Side-chain swaps at a nanobody interface

The target is a polymerase beta nucleotidyltransferase domain-containing protein from Aquificales.

Target sequence: MRLYDFEKKALKRIFEDFDGEIYIFGSRLKNDKKGGDIDIILKPKKKLFLKDILKIQAKYFLLTDTNIDIIQYDENNPFIKEVMKNAKKLDLSSL

Starting nanobody, numbered sequentially along its chain: QVQLVESGGGLVQAGGSLRLSCAASGRTSGIYAMGWFRQAQGKEREFVATIRRSSGNTYYTNSVKGRFTISRDDATNTVYLQMNSLKPEDTAIYYCAALVYGSDDPYAPFGTKIYWGQGTQVTVSS

A model of the two together, with the target as the first chain:
């Protein structure tokens, strides 16, 4: 998993009040890829609304001048279930 | 809100090639990713390949790696599946899928929806 220090700091800040599990997937898990956008799957304990995600994405952009892509886990979505097979849980305390 | 139209299926001999197309229309700005699933007779629908709309990053199921290539044309909102070195085990109905953010309303629950095409038959004879 490839994250720069400024990205780690931003992730800690934008998710500091989030209750649930956070997963990273996509190009940031591949050793032979340069950067790219951070792809996140959330498993929240409380229902999220689009405004909550827009606020998180806006805060990440303000901190990093780059975008973050966020989708929500859905056990009934075969597309998301497939991606989850290789996703890694993000532990904010270890960043 | 998203309509998907597949084309390009048919009958081919083992070792041959086919190229599938899927054109998306409607609320295409909300598409997160597009991809392909397939369903063989008597089996569950299974994932084949996906491509991210924003980055162009691709992902393949293991059985098709090195043989199938997914690509896109952003100008036409179309994705392609180039299928080479086809095997009888690839025989299935191939479905285009689009993963789309569910709503533009900030006060609606956050989530995604999956939209399906009607499917196109691929038959690989030995």
């Amino acid at each position: 998993m490839r994250l720069y220090d400024f990205e780690k700091k931003a992730l800690k800040r934008i998710f500091e009040d989030f209750d649930g599990e956070i997963y990273i997937f996509g190009s940031r898990l591949k050793n032979d890829k340069k950067g790219g956008d951070i792809d996140i799957i959330l498993k929240p304990k409380k229902k999220l609304f689009l405004k909550d995600i827009l606020k998180i994405q806006a805060k990440y952009f303000l901190l990093t001048d780059t975008n973050i892509d966020i989708i929500q886990y859905d056990e009934n979505n075969p597309f998301i279930k497939e991606v989850m097979k290789n996703a890694k849980k993000l532990d904010l305390s270890s960043l | 809100q998203v309509q998907l139209v597949e084309s390009g299926g048919g009958l081919v001999q083992a070792g041959g090639s086919l190229r599938l197309s899927c054109a998306a229309s409607g609320r295409t700005s909300g598409i997160y990713a597009m991809g392909w699933f397939r369903q063989a007779q008597g089996k569950e629908r299974e994932f084949v390949a996906t491509i991210r709309r924003s980055s162009g990053n691709t992902y393949y199921t293991n059985s098709v790696k090195g043989r199938f290539t997914i690509s896109r044309d952003d100008a036409t909102n179309t994705v392609y599946l180039q299928m080479n070195s086809l095997k009888p085990e690839d025989t299935a109905i191939y479905y285009c899928a689009a993963l789309v953010y569910g709503s533009d309303d900030p006060y609606a629950p956050f989530g995604t929806k999956i939209y399906w095409g009607q499917g196109t038959q691929v038959t690989v004879s030995s």

Every structure and binding outcome here is a computed prediction, and none comes from a measurement.

Variant 1. We begin with S103Y and P106N, and the predicted binding outlook is strongly negative. Both sit in the binder's CDR3 loop, where S103 grazes target L50, while P106 rests against target K51 and shares a backbone hydrogen bond with it. The variant has no reliable placement on the target. Losing proline's rigidity may unsettle the loop, but we cannot separate the swaps. The start remains our working design.

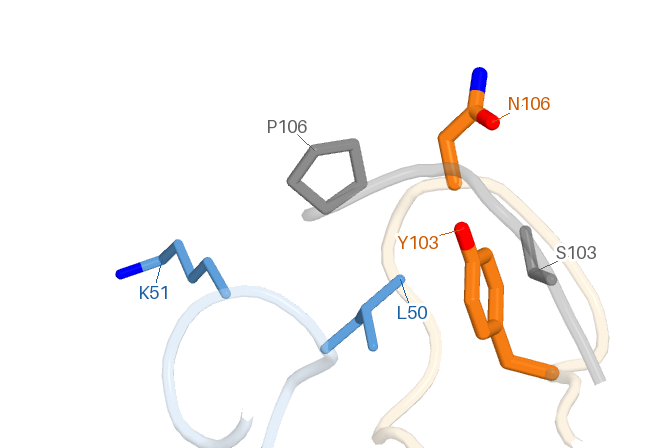
S103Y and P106N overlaid on the earlier design's pose, with old side chains in gray, new ones in orange, and target L50 and K51 in blue. In every panel, a dashed line is a polar contact in that particular model; the text follows the consensus of the predictions, so the two can differ.

Variant 2. With G35R and Y107P, the modelled binder may well bind far less avidly. G35, in CDR1, lies at the edge of target F79, and Y107, in CDR3, leans on target K51. No convincing complex emerges afterward. Arginine may be too large for glycine's space, or proline may distort the loop. We keep neither.

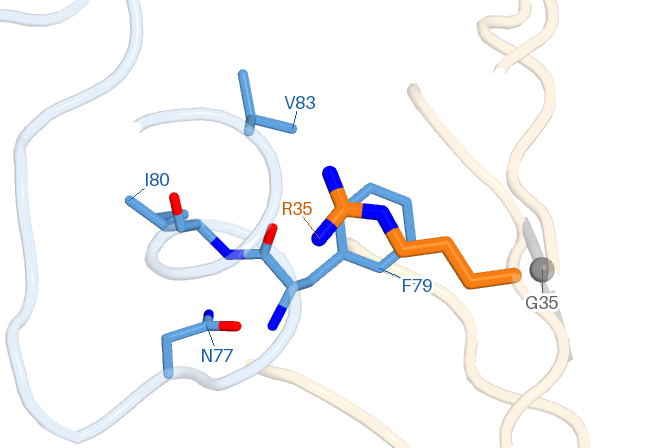
G35R overlaid on the earlier design's pose, with target N77, F79, I80 and V83.

Variant 3. With S103R alone, the binder appears in the prediction to bind less tightly. Serine only brushes target L50, and the arginine version's position is too uncertain to read contacts from. Both larger residues tried here occur in losing variants, hinting that a small one fits better. Serine stays.

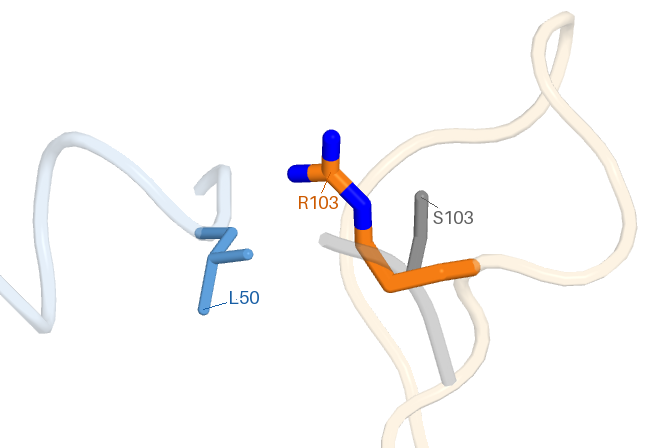
S103R beside target L50.

Variant 4. Introduced into this binder, P109L is a predicted improvement for binding. In CDR3, the proline lies against target K47, whereas leucine reaches target F49. A branched hydrocarbon is a natural partner for an aromatic ring, which plausibly explains the gain. P109L enters the working design.

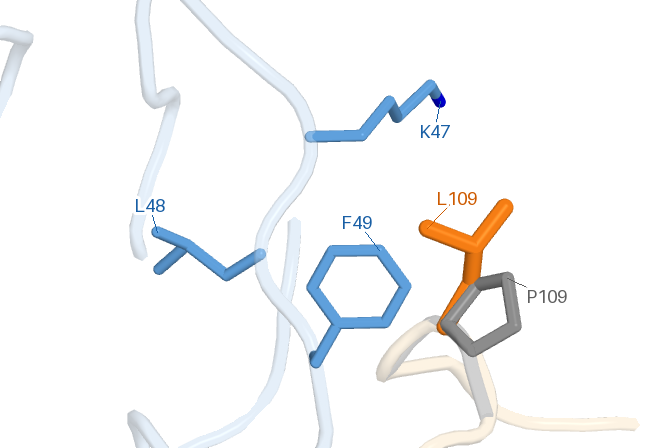
P109L with target K47, L48 and F49.

Variant 5. A108I, within the binder's CDR3, strongly disfavors predicted binding. Alanine's backbone hydrogen-bonds to the backbone of target L50, and with isoleucine no dependable bound arrangement is found. Backbone pairing needs a close approach, which a bulky, branched side chain may obstruct. We keep alanine.

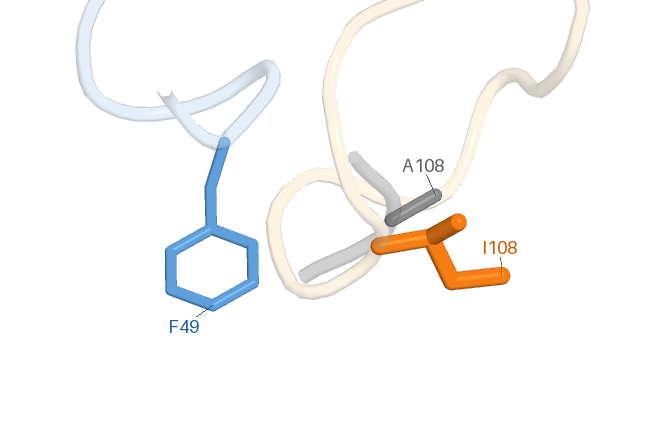
A108I next to target F49.

Variant 6. For Y32W, the computed binding outlook is negative. This CDR1 tyrosine hydrogen-bonds to target D39 and touches target I71. Tryptophan keeps I71 and adds target F25, but gives up the hydrogen bond. Elsewhere, binder T112 gains a hydrogen bond to target N77, and binder Y101 slips off I71. The gains apparently fail to cover the losses, so the working design is unchanged.

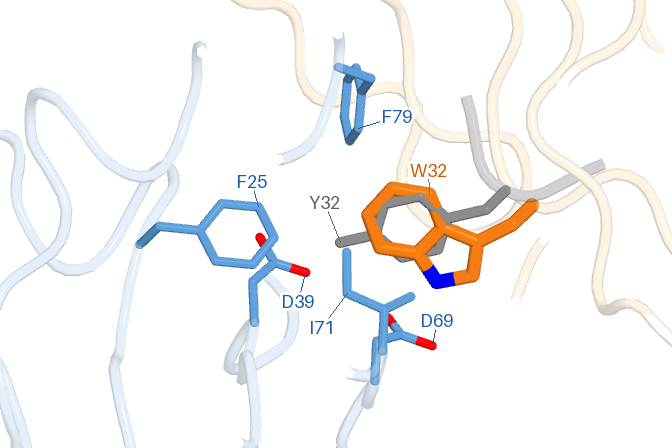
Y32W among target F25, D39, D69, I71 and F79.

Variant 7. With Y32W and T50M together, the modelled binder may well bind more avidly. Tryptophan makes the same trade as before. In CDR2, the longer methionine keeps threonine's contact with target F79 and extends to target E82. Binder A33, Y59 and L99 also pick up packing against target F79, V83 and N77, respectively. Since Y32W alone loses, T50M makes the difference in this pairing, perhaps by filling space threonine cannot reach. We carry both forward.

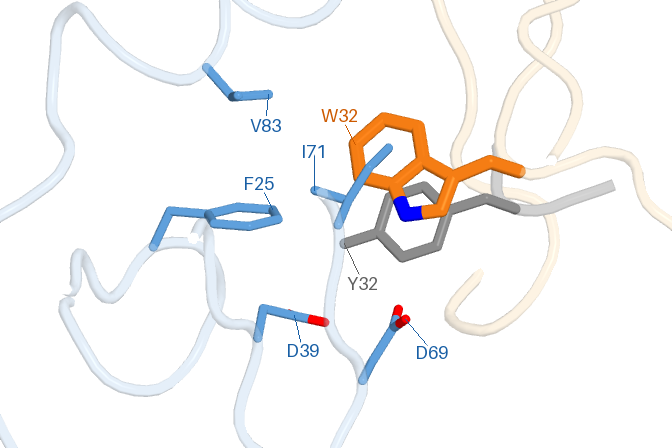
Y32W with target F25, D39, D69, I71 and V83.

Variant 8. With L109N and F110G, the binder is predicted to bind less tightly. In CDR3, L109 covers target K47 and F49, which asparagine merely skims. F110 nestles among target L48, L50, I53, I70, I71 and Q72. Glycine retains the backbone hydrogen bond to L48 and adds one to Q72, but the packing disappears. Lost hydrophobic contact is the likely cost, though we cannot divide it between the swaps. Both are dropped.

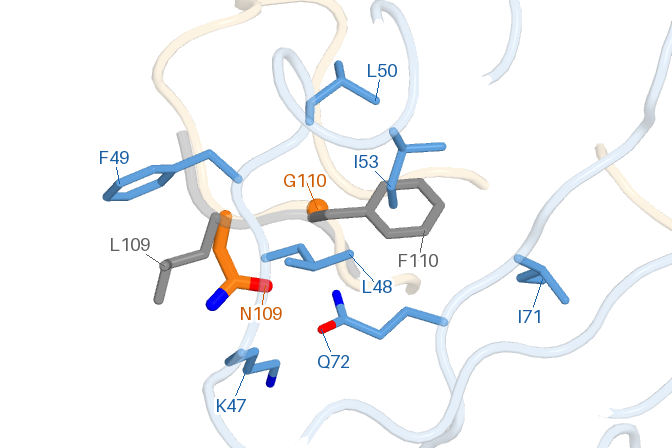
L109N and F110G facing target K47, L48, F49, L50, I53, I71 and Q72.

Variant 9. Introduced into the working design, I114F is a setback for predicted binding. Late in CDR3, isoleucine meets target N77, P78 and F79; phenylalanine loses N77. Despite some new packing elsewhere, binder M50, Y59 and Y101 lose contacts with target E82, V83 and I70, respectively. The rigid ring may shift how the binder sits. Isoleucine stays.

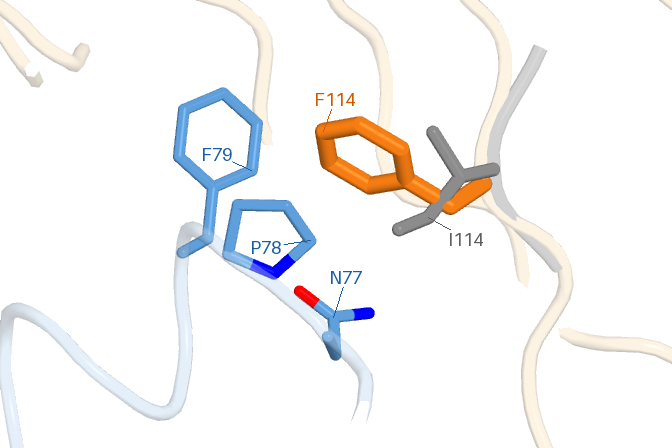
I114F against target N77, P78 and F79.

Variant 10. T112P, within CDR3, strongly disfavors binding in the prediction. Either residue touches target I71, so that contact explains little. Around it, some contacts form, while binder A33, M50 and L99 let go of target F79, E82 and N77, respectively. Proline removes both a hydroxyl and a backbone hydrogen-bond donor, and may force the loop out of shape. We keep threonine.

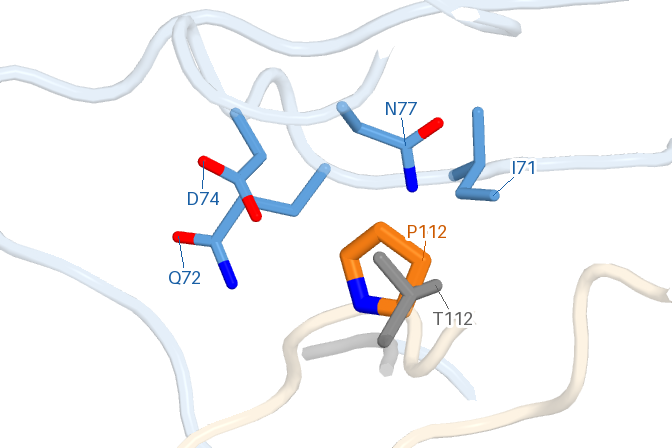
T112P near target I71, Q72, D74 and N77.

Variant 11. For Y59F with Y101R, the predicted binding outlook is strongly negative. In CDR2, the ring at binder position 59 moves from target V83 to target F25 and G26. In CDR3, Y101 hydrogen-bonds to target D69 and the backbone of target I70, whereas arginine finds no lasting partner, despite D69's opposite charge. Those lost bonds are a plausible cause, but Y59F may contribute. Neither swap is kept.

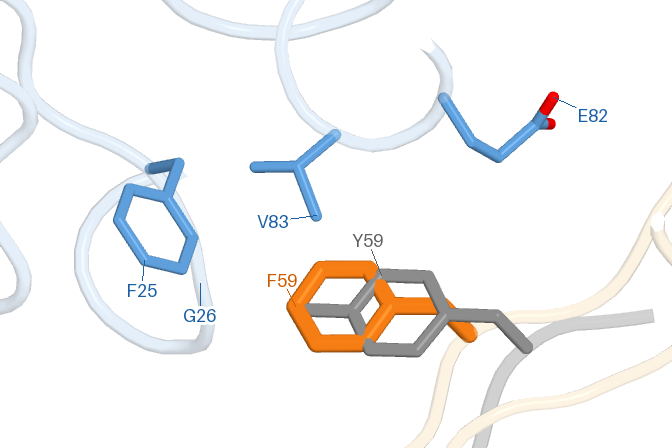
Y59F with target F25, G26, E82 and V83.

Variant 12. With T112S, the modelled binder may well bind less avidly. Serine hydrogen-bonds to target N77 but loses threonine's packing against target I71. Binder Y101 now touches I71, and its hydrogen bond to the target backbone moves from I70 to Q72. Threonine's methyl group seems to matter, for packing or for loop shape, and we retain it.

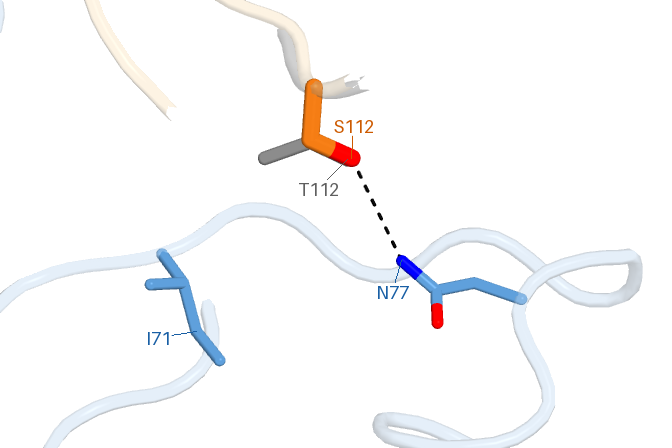
T112S beside target I71 and N77.

Variant 13. With A33K and F110N, the binder appears in the prediction to bind much less tightly. A33, in CDR1, sits against target F79, and F110 occupies the hydrophobic patch around target L50, I53 and I70. The variant cannot be placed with any certainty. Each swap puts a charged or polar group against a nonpolar surface, so either could be responsible. We drop both.

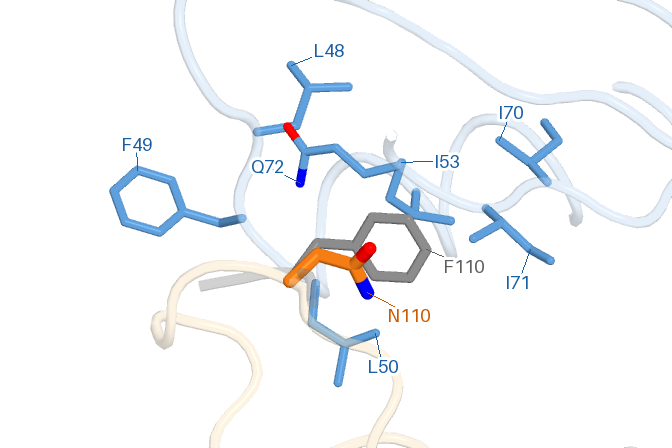
F110N amid target L48, F49, L50, I53, I70, I71 and Q72.

Variant 14. Introduced together into CDR3, L99F and D104Q are a large setback for predicted binding. Leucine contacts target N77, F79 and I80, and phenylalanine loses I80. Binder position 104 only grazes target L50 either way. New contacts appear elsewhere, but binder W32, A33 and M50 lose target F25, F79 and E82, respectively. Crowding by the ring is possible, though D104Q is not ruled out. The working design stands.

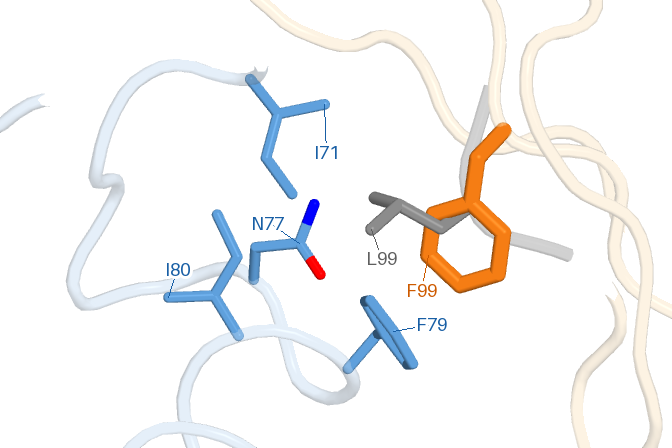
L99F with target I71, N77, F79 and I80.

Variant 15. L99N and F110Y, within the same loop, favor predicted binding. Asparagine gives up target I80 but stays against target F79 and hydrogen-bonds to target N77. Tyrosine preserves much of phenylalanine's packing and its backbone bond to target L48. It adds a hydrogen bond to the backbone of target I70, while its own backbone bonds to target Q72. Binder Y101 loses its bond to I70, and binder T112 gains one to N77. Both swaps seem to satisfy polar groups beside hydrophobic surface. We cannot credit either alone, and both join the working design.

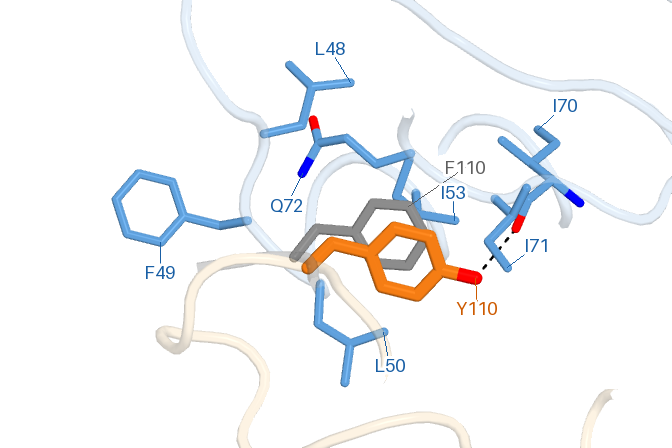
F110Y amid target L48, F49, L50, I53, I70, I71 and Q72.

Variant 16. For A108E with T112P, the computed binding outlook is strongly negative. Glutamate preserves alanine's backbone bond to target L50. Proline exchanges threonine's packing with target I71 and hydrogen bond to target N77 for contact with target I80. Variant 10 makes proline the natural suspect, while glutamate's effect is unknown. We keep neither.

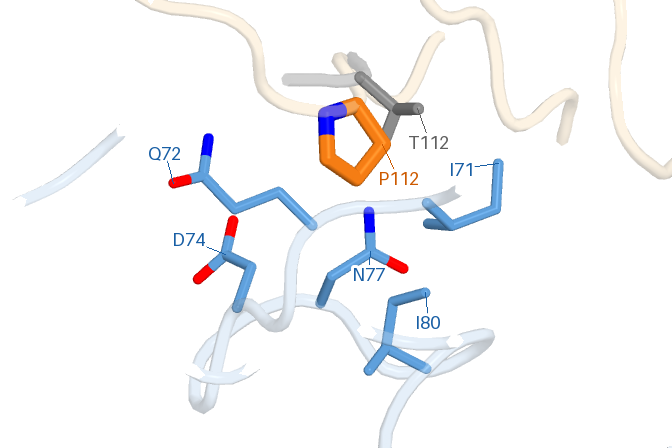
T112P with target I71, Q72, D74, N77 and I80.

Variant 17. With W32Y and P106A, the modelled binder may well bind far less avidly. W32 spans target F25, I71 and V83, while P106 holds target K51 through packing and a backbone bond. The variant yields no trustworthy complex. A smaller ring or a looser loop could explain this, and both variants that replace P106 fare badly, though each carries another swap. The working design is unchanged.

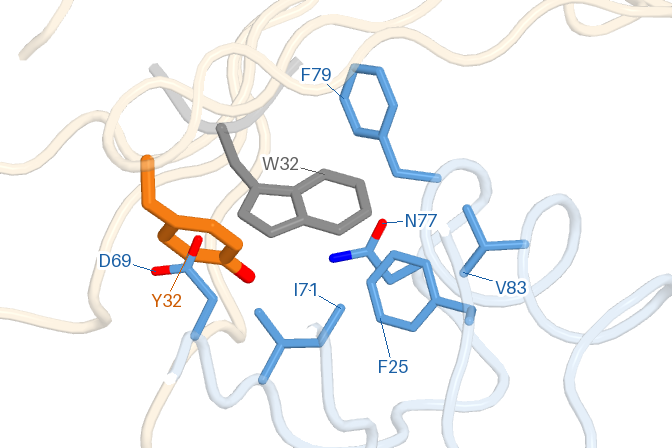
W32Y among target F25, D69, I71, N77, F79 and V83.

Variant 18. With T112P alone, the binder is predicted to bind much less tightly. Proline now touches target D74, N77 and I80, but threonine's packing with target I71 and hydrogen bond to N77 are gone. Binder W32 also loses target V83, and binder Y101 its bond to target D69. So proline does its damage without A108E, probably by reshaping the loop. Threonine stays.

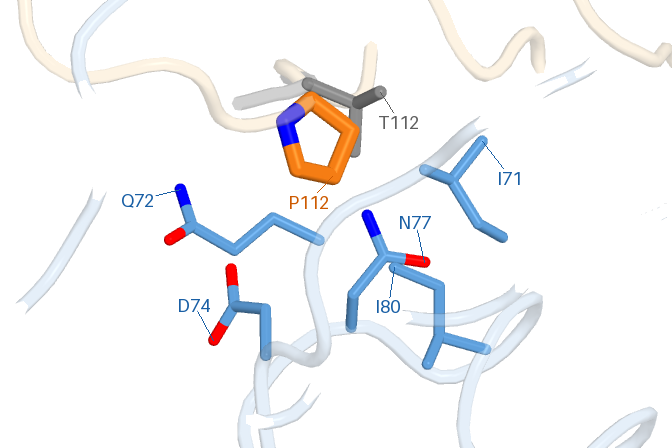
T112P beside target I71, Q72, D74, N77 and I80.

The best design overall is variant 15, which carries Y32W, T50M, L99N, P109L and F110Y. It is predicted to bind far better than the start, with a confidently modelled interface.

Final sequence: QVQLVESGGGLVQAGGSLRLSCAASGRTSGIWAMGWFRQAQGKEREFVAMIRRSSGNTYYTNSVKGRFTISRDDATNTVYLQMNSLKPEDTAIYYCAANVYGSDDPYALYGTKIYWGQGTQVTVSS

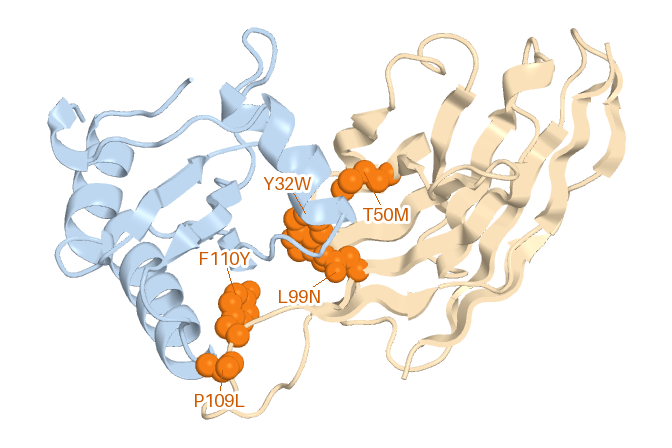
The whole final complex, with the target in pale blue, the binder in pale orange, and side chains that differ from the start as orange spheres.

So what does this target want? The predictions favor a CDR3 whose backbone pairs with target L48, L50 and K51, through binder positions 110, 108 and 106. Along that stretch they favor proline at 106, a small alanine at 108, leucine at 109 against target F49, and an aromatic ring at 110 in the hydrophobic patch. Tyrosine at 110 does best in company with asparagine at 99, which bonds to target N77.

Around target F79, the predictions favor a close fit from binder A33, M50 and I114, with tryptophan at 32 succeeding only alongside that methionine. Binder T112 links target I71 and N77, and binder Y101 hydrogen-bonds to target D69. Binder R52 forms salt bridges with target D39 and D69, although no swap tests it.

They most clearly disfavor proline at binder position 112 and isoleucine at 108, followed by serine at 112, arginine at 103 and phenylalanine at 114. Paired swaps also caution, less directly, against removing the ring at 110, replacing P106 or Y101, or putting long, charged side chains beside target F79.